User: The target is a Fervidolysin-like N-terminal prodomain domain-containing protein from the Parcubacteria group.

Target sequence: MPTPNGWVSGDVIIFFKKNISEERIKTIISEFWLQIVSSPESPGGMYWLEVPPGTEQEWISRLNNLAEVDQAYPNKYLEEQ

Starting antibody Fv, numbered sequentially along each chain: VH: EVQLQQSGPELVKPGASVKMSCKASGYTSTGYQYHWNKQSHGKSLEWIGYIIPLIDMTGYNHKFKGKATLTVDKSSSTAYMDVRTLTSEDSAVYYCGRGESDDFDYWGQGTTLTVSS VL: DVLMTQTPLSLPVSLGDQASISCRSSQTVLSKTGISLLEWYLQKPGQSPKLLIYKASNRASGVPDRFSGSGSGTDFTLKISRVEAEDLGVYYCFQGYFWPYTFGGGTKLEIK

Backbone model:
């Protein structure tokens, strides 16, 4: 269900900096009151969060300013790989 | 034990603004979000918005955009809501809330706002 | 905005009765992980609301087991197996999936 921009509605993808523990990451995410759709099997991997539809850009912008976050971005059809 | 203490009742004239507070103490997490809700006398609750201190993010119910402004002072663990351009329709009890986990939530005691000419 | 419709608006009961309260959302509040982001609150007279049920069916800490929630997607039910005096008040459902988050209109549980 892509948006007009090719973004998957309600999806935010996050990579945390390598030195941030899984325990700290889960604590941070729990403070957002968001559902974790997928978490990585190994440290430094991808977290996929669900946000309220239509709020993706605000979440991405704010998450990218968090010191523990390496990069947050929209989920765009990256699946062909 | 988490407690949310809200500021006392307010009696104000139309056209004024009011700033009410919600002080958190005893919390186990420093970045959990604050929510604000309005309850007019004899009516249901309306969600006003939230503030997430960890990332300085606010979100507003469109019905309250421009009417309410949410801020937080992280050093004192105090959330604030400023309600401007008051009318009688703003008379209500205002609650702050903060969740610590799925099976716990904390609500302040409410701040009664009466807008009277 | 998602409309949360509660029925009945008023529910008179005798102590010891079973009570059943319905909440319907105008859109599904089911997350991508299969969780319905639906909560139930009780507001006793003169008090702040208190969480009873989260994620449609989970009792919050300290809530008696006579309270149970069920349903998924758009249709939800709160049941009280044996009503006690302390259960009287107004019950609200709440959806936390779509922004803005919205409450139902309330169901007043009262004696009679």
């Amino acid at each position: 269900m892509p948006t007009p921009n090719g973004w998957v509605s309600g999806d935010v993808i996050i990579f945390f900096k390598k030195n941030i523990s899984e325990e700290r990451i889960k604590t941070i995410i729990s403070e957002f009151w968001l559902q974790i759709v997928s978490s990585p099997e190994s440290p430094g991997g991808m977290y996929w969060l669900e946000v309220p539809p239509g709020t993706e850009q605000e979440w991405i912008s704010r998450l990218n300013n968090l010191a523990e976050v390496d990069q947050a971005y929209p989920n765009k059809y990256l699946e062909e790989q | 034990e988490v407690q949310l203490q809200q500021s006392g009742p307010e009696l104000v004239k139309p056209g004024a603004s009011v700033k009410m507070s919600c002080k958190a103490s005893g919390y186990t997490s420093t970045g959990y979000q604050y929510h604000w809700n309005k309850q007019s006398h004899g009516k249901s609750l309306e969600w006003i918005g939230y503030i997430i201190p960890l990332i300085d993010m606010t979100g507003y119910n469109h019905k309250f955009k421009g009417k309410a402004t949410l801020t937080v002072d992280k050093s004192s663990s105090t959330a604030y809501m400023d309600v401007r351009t008051l009318t009688s329709e703003d008379s209500a009890v205002y609650y702050c809330g903060r969740g610590e986990s799925d099976d716990f939530d904390y609500w302040g005691q409410g701040t009664t706002l009466t807008v009277s000419s | 905005d998602v409309l949360m419709t509660q029925t009945p608006l008023s529910l008179p009961v005798s102590l010891g009765d079973q009570a059943s309260i319905s909440c319907r959302s105008s859109q599904t509040v089911l997350s991508k992980t299969g969780i319905s982001l639906l909560e139930w609150y009780l507001q006793k007279p003169g008090q702040s609301p208190k969480l009873l049920i989260y994620k449609a069916s989970n009792r919050a800490s300290g809530v008696p087991d006579r309270f149970s929630g069920s349903g998924s997607g758009t249709d939800f039910t709160l049941k009280i197996s044996r009503v006690e005096a302390e259960d009287l008040g107004v019950y609200y459902c709440f959806q936390g999936y779509f922004w803005p988050y919205t409450f139902g209109g309330g169901t007043k549980l009262e004696i009679k």

Model: Every structure and outcome here is a computed prediction, with nothing measured in a lab.

User: What does light-chain Y97K do?

Model: The tyrosine hydrogen-bonds to target E50. The swap is predicted to boost binding, so this design becomes the incumbent. The lysine only grazes target E50, P52 and P53, while light-chain W99 gains contact with target P52 and heavy-chain L54 loses target F32. A positive charge may suit the acidic surroundings.

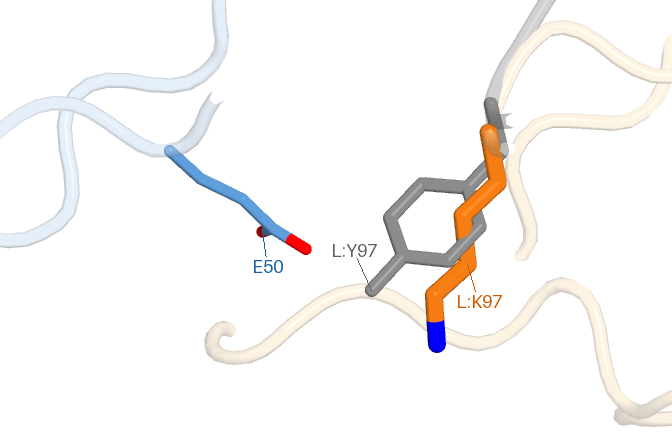
Light-chain Y97K is shown near target E50, with the old side chain gray, the new one orange and the target blue. Throughout, dashed lines are the polar contacts of just the one model drawn; some don't hold up in repeat predictions, and the text doesn't count them.

User: What about heavy-chain G31D with I55L?

Model: G31 lightly touches target E31, and I55 rests against target F32, W59, R62 and L66. Computed binding goes down sharply, and the antibody cannot be placed reliably. Aspartate may repel E31, or leucine may fit the hydrophobic patch poorly, but the two effects cannot be separated.

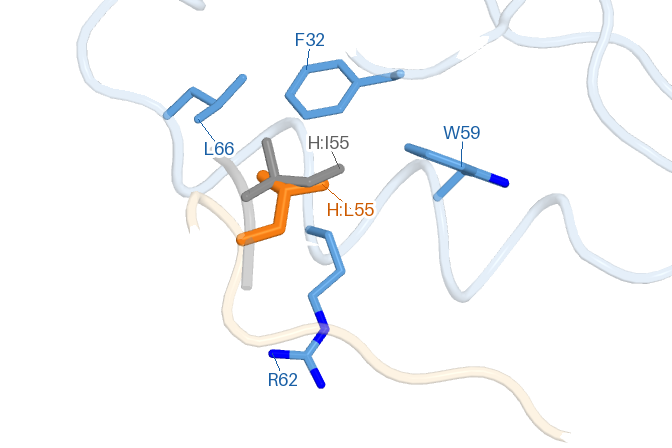
Heavy-chain I55L is shown with target F32, W59, R62 and L66.

User: How do light-chain I35F and K55W fare together?

Model: Both original residues just brush target Q35. The pair is predicted to be neutral, and the incumbent stays. The tryptophan and light-chain T33 now lie against Q35, and light-chain S31 hydrogen-bonds to target E50, while the phenylalanine remains peripheral. These added contacts bring no evident advantage.

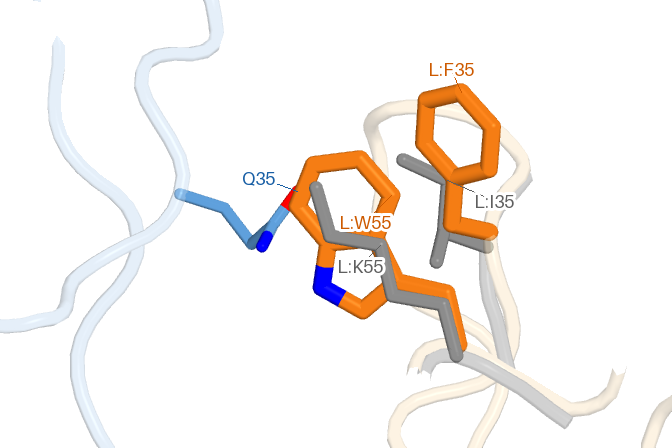
Light-chain K55W and I35F are shown with target Q35.

User: And heavy-chain G31R alone?

Model: This replaces the glycine that skims target E31. The predicted effect is strongly negative, leaving no trustworthy binding pose. Arginine could in principle pair with that glutamate, so the trouble is more likely its bulk or the loss of glycine's backbone freedom.

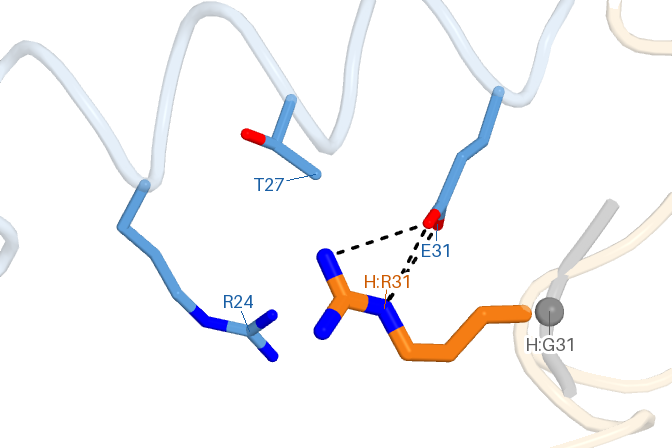
Heavy-chain G31R is shown with target R24, T27 and E31.

User: Suppose heavy-chain G31D and D56N join light-chain S31R?

Model: Heavy-chain G31 borders target E31, the D56 backbone hydrogen-bonds to target R62, and light-chain S31 grazes target Q35 and E50. This design comes out far behind in the prediction, with no dependable structure to inspect. Losing the glycine is a plausible cause, though either other swap could contribute.

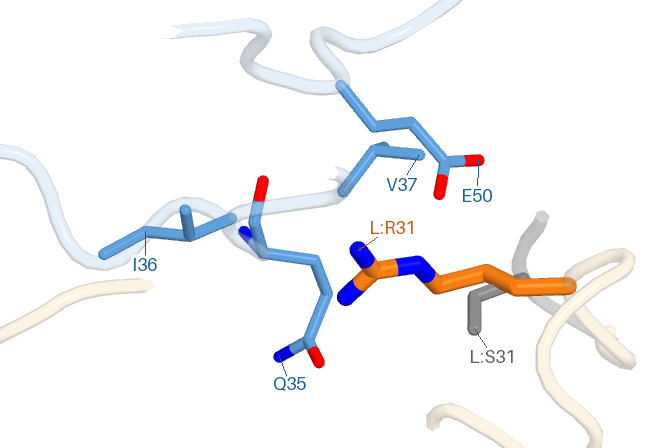
Light-chain S31R is laid onto the earlier design's pose, beside target Q35, I36, V37 and E50.

User: What happens with heavy-chain G99V?

Model: This CDR-H3 glycine scarcely reaches target W33. The swap is predicted to diminish binding and is dropped. Valine and light-chain F94 both settle against W33, but heavy-chain Q33 shifts from target W33 to F32, and heavy-chain L54 leaves target I28. The rearrangement may cost more than the new packing returns.

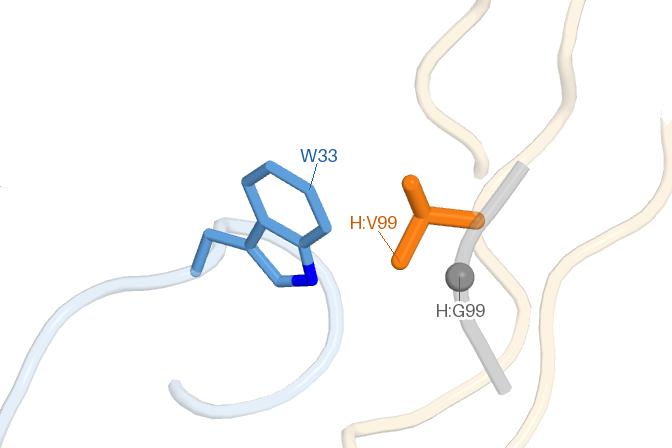
Heavy-chain G99V is shown beside target W33.

User: What does heavy-chain F104L change?

Model: The phenylalanine has no consistent contact with the target. Computed binding stays about level, so the incumbent is kept. Leucine makes no lasting contact either, which probably explains the indifference.

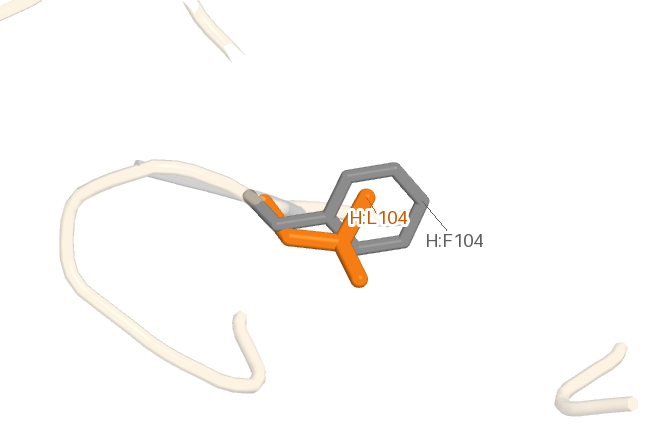
Heavy-chain F104L is shown with no target residue close enough to draw.

User: How about heavy-chain G99V with light-chain G96Y?

Model: Heavy-chain G99 brushes target W33, while light-chain G96 makes no stable contact. The pair comes out ahead in the prediction and becomes the incumbent. Both new side chains press against W33. Heavy-chain S29 and the G31 backbone gain hydrogen bonds to target E31, while heavy-chain Q33 and L54 shift as they do with valine alone.

Since valine alone is unfavorable, adding tyrosine makes the difference, perhaps by enclosing the target's indole ring between the two chains.

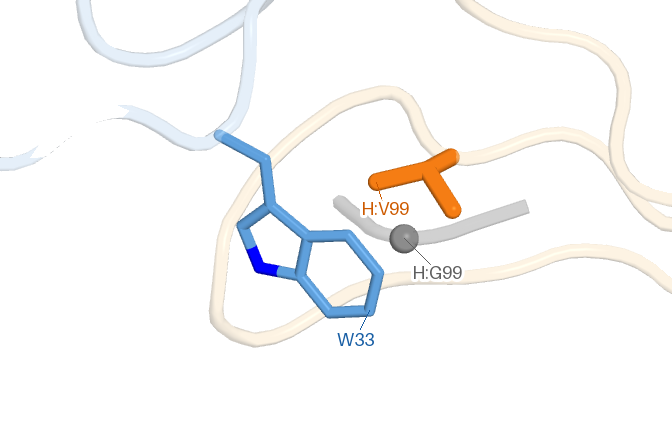
Heavy-chain G99V is shown with target W33.

User: What is the effect of heavy-chain S101D?

Model: The serine makes glancing contact with target S30. The swap is predicted to be neutral and is not kept. Aspartate touches S30 just as lightly, suggesting that this side chain contributes little.

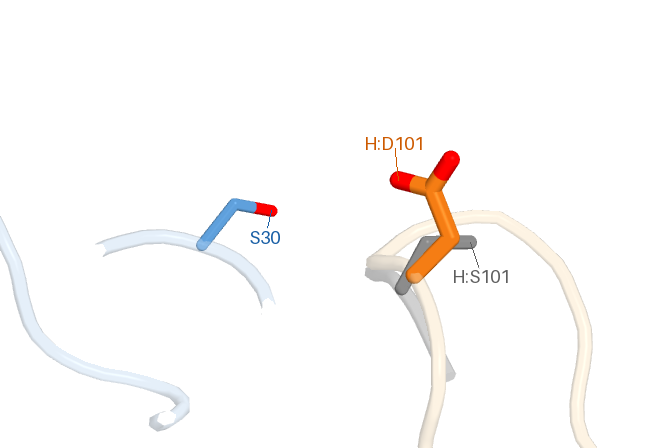
Heavy-chain S101D is shown near target S30.

User: And heavy-chain G31I with light-chain F98Q?

Model: The glycine backbone hydrogen-bonds to target E31, and the phenylalanine lies against target P53. Computed binding goes down. Isoleucine packs against target I28, E31 and F32 but lacks the backbone bond, while glutamine only skims target P52 and P53. Light-chain E39 also loses target W33. Either the missing bond or the lost packing of an aromatic ring on proline could be responsible.

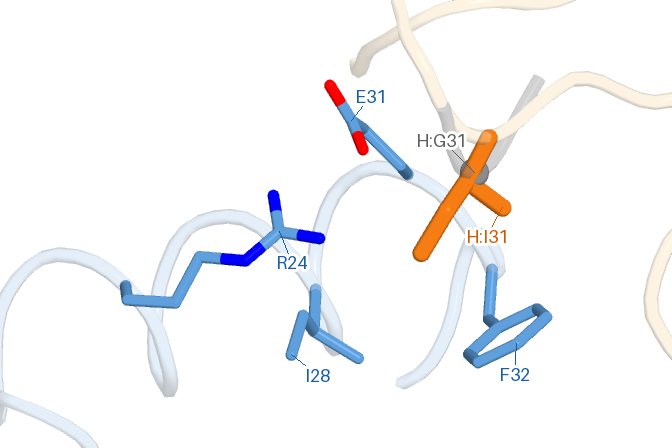
Heavy-chain G31I is shown among target R24, I28, E31 and F32.

User: What if heavy-chain V99G accompanies light-chain K32N?

Model: The valine contacts target W33. The lysine forms a salt bridge with target D11, hydrogen-bonds to the target S9 backbone, and lies along target G10, V37 and E50, its own backbone bonding to E50. The design is predicted to be strongly deleterious.

Asparagine keeps the E50 contacts but offers D11 only a hydrogen bond and loses the rest. Glycine gives up W33, and heavy-chain S29 and G31 lose their bonds to target E31. Both the lysine's reach and charge and the valine's packing may matter.

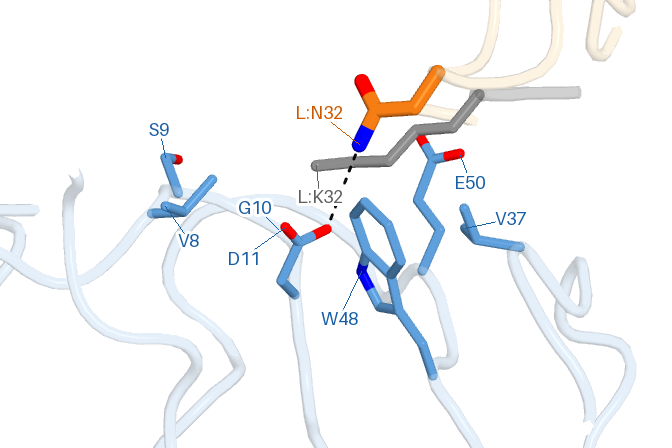
Light-chain K32N is shown with target V8, S9, G10, D11, V37, W48 and E50.

User: How does light-chain Y96W compare with the incumbent?

Model: The tyrosine sits against target W33. The predicted effect is negative. Tryptophan meets the same residue, so the contacts do not explain the drop, though its larger ring may fit less comfortably.

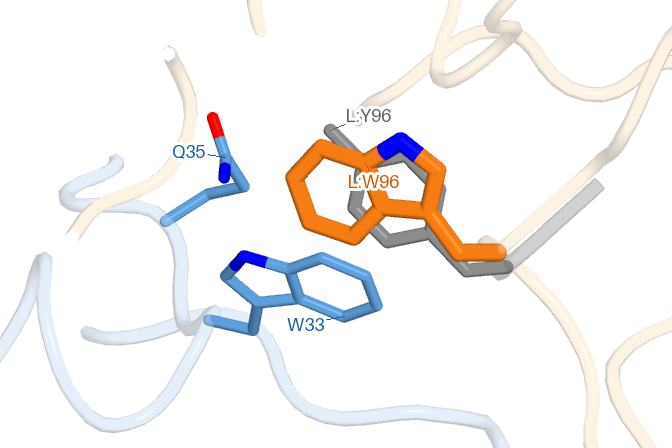
Light-chain Y96W is shown with target W33 and Q35.

User: What about heavy-chain S29F?

Model: The serine hydrogen-bonds to target E31. This swap is predicted to diminish binding greatly. Phenylalanine finds no steady partner, and heavy-chain G31 and Q33 also lose their hydrogen bonds to E31. The small polar residue seems to support the whole CDR-H1 network there.

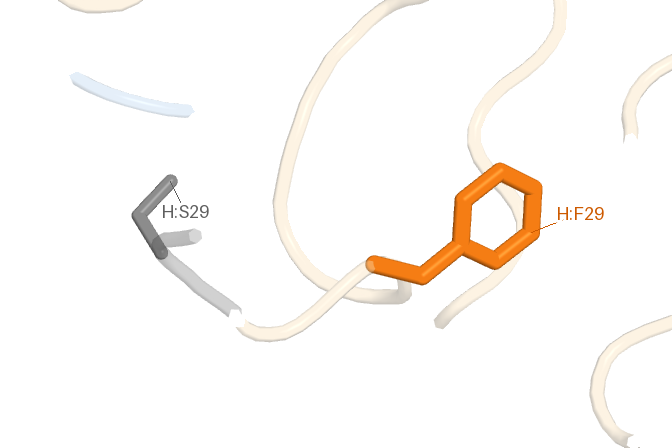
Heavy-chain S29F is shown with the old binder laid onto the new pose and no target residue within drawing range.

User: What comes of heavy-chain Y32K, L54W and M57L together?

Model: Y32 grazes target E31, L54 contacts target F32 and L66, and M57 lies across target E58, W59 and R62. Computed binding goes down steeply. Lysine gains a salt bridge to E31 and tryptophan reaches target I28, but leucine loses E58. Heavy-chain S29 and G31 also lose their E31 bonds, and heavy-chain I55 leaves target W59. The new contacts may displace more useful ones, though no single swap can be blamed.

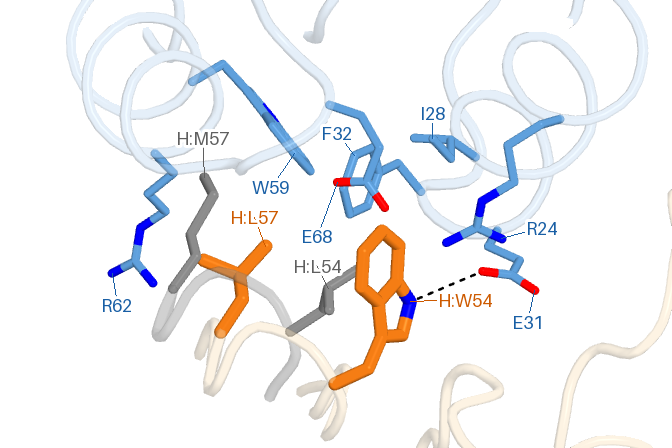
Heavy-chain L54W and M57L are shown with target residues including I28, F32, W59 and R62.

User: And heavy-chain D103K and F104L with light-chain W99L?

Model: Neither heavy-chain residue touches the target consistently, while light-chain W99 rests on target P52 and T55. This design comes out far ahead in the prediction and becomes the incumbent.

Heavy-chain L104 now packs against target W33, K103 brushes it, and the neighboring D102 gains backbone hydrogen bonds to target S30 and W33. Light-chain L99 keeps both of the tryptophan's partners, and light-chain Y101 gains P52. CDR-H3 appears to settle closer to the target. F104L alone is neutral in an earlier background, so the credit belongs to the combination.

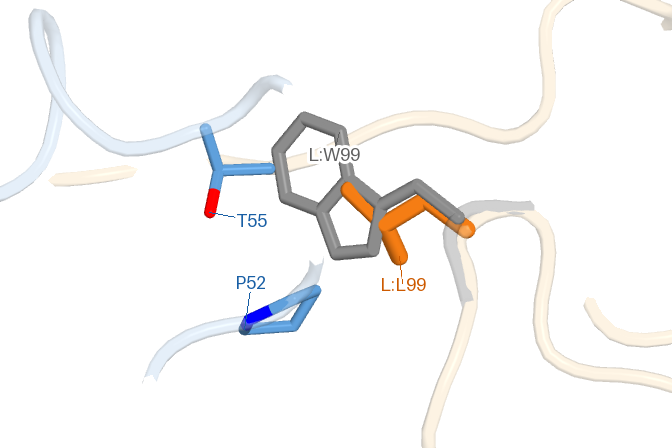
Light-chain W99L is shown with target P52 and T55.

User: What do heavy-chain T30E and E100H do?

Model: T30 hydrogen-bonds to target R24, and E100 sits near the similarly charged target E31. Predicted binding is essentially unchanged, so the incumbent stays. Neither new residue holds a target contact. Losing a bond might offset relieving a repulsion, or both may matter little.

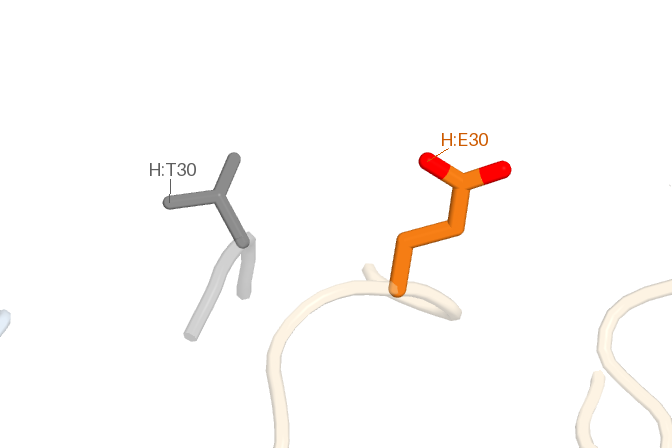
Heavy-chain T30E is shown with the old binder laid onto the new pose and no target residue near enough to draw.

User: How about heavy-chain S101D with light-chain T33I?

Model: The serine skims target S30, and the threonine leans on target V37. The pair is predicted to be neutral and is not adopted. Each replacement keeps the same contact, suggesting some tolerance at both positions.

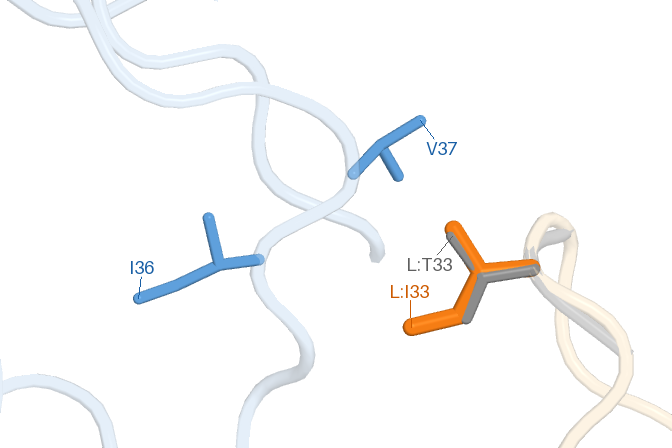
Light-chain T33I is shown with target I36 and V37.

User: Which design is best overall, and what does this target want from a binder?

Model: The best carries heavy-chain G99V, D103K and F104L with light-chain G96Y, Y97K and W99L. Its predicted binding is far better than the starting design's, and its interface is modelled with confidence.

Its sequence is: VH: EVQLQQSGPELVKPGASVKMSCKASGYTSTGYQYHWNKQSHGKSLEWIGYIIPLIDMTGYNHKFKGKATLTVDKSSSTAYMDVRTLTSEDSAVYYCGRVESDKLDYWGQGTTLTVSS VL: DVLMTQTPLSLPVSLGDQASISCRSSQTVLSKTGISLLEWYLQKPGQSPKLLIYKASNRASGVPDRFSGSGSGTDFTLKISRVEAEDLGVYYCFQYKFLPYTFGGGTKLEIK

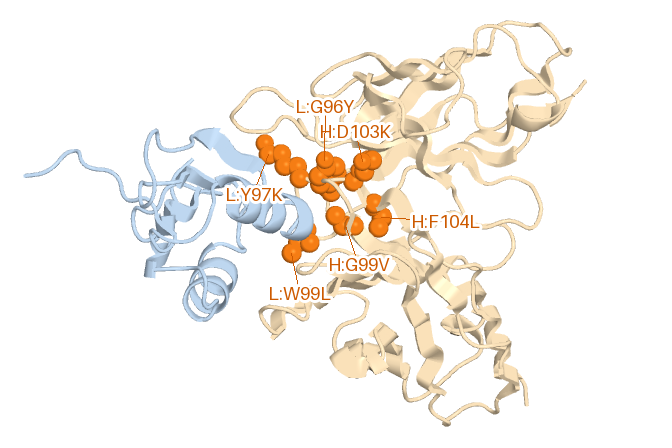
The whole final complex is shown with the target pale blue, the binder pale orange and side chains that differ from the start as orange spheres.

The predictions favor surrounding target W33 with aliphatic side chains at heavy-chain 99 and 104 and aromatics at light-chain 94, 96 and 101. At light-chain 96, tyrosine is preferred to tryptophan, and heavy-chain V99 is unfavorable when glycine remains there. The best design also keeps hydrophobic heavy-chain I52, L54, I55 and M57 over the patch formed by target F32, W59 and L66.

Around target E31, the predictions favor small residues, heavy-chain S29 and G31, which hydrogen-bond alongside heavy-chain Q33. Near the acidic target D11 and E50, they favor lysine at light-chain 97 and probably 32. Light-chain F98 and L99 supply nonpolar cover for target P53 and P52.

They argue against bulk at heavy-chain 29 or 31, and against adding contacts at the expense of the hydrogen bonds to target E31.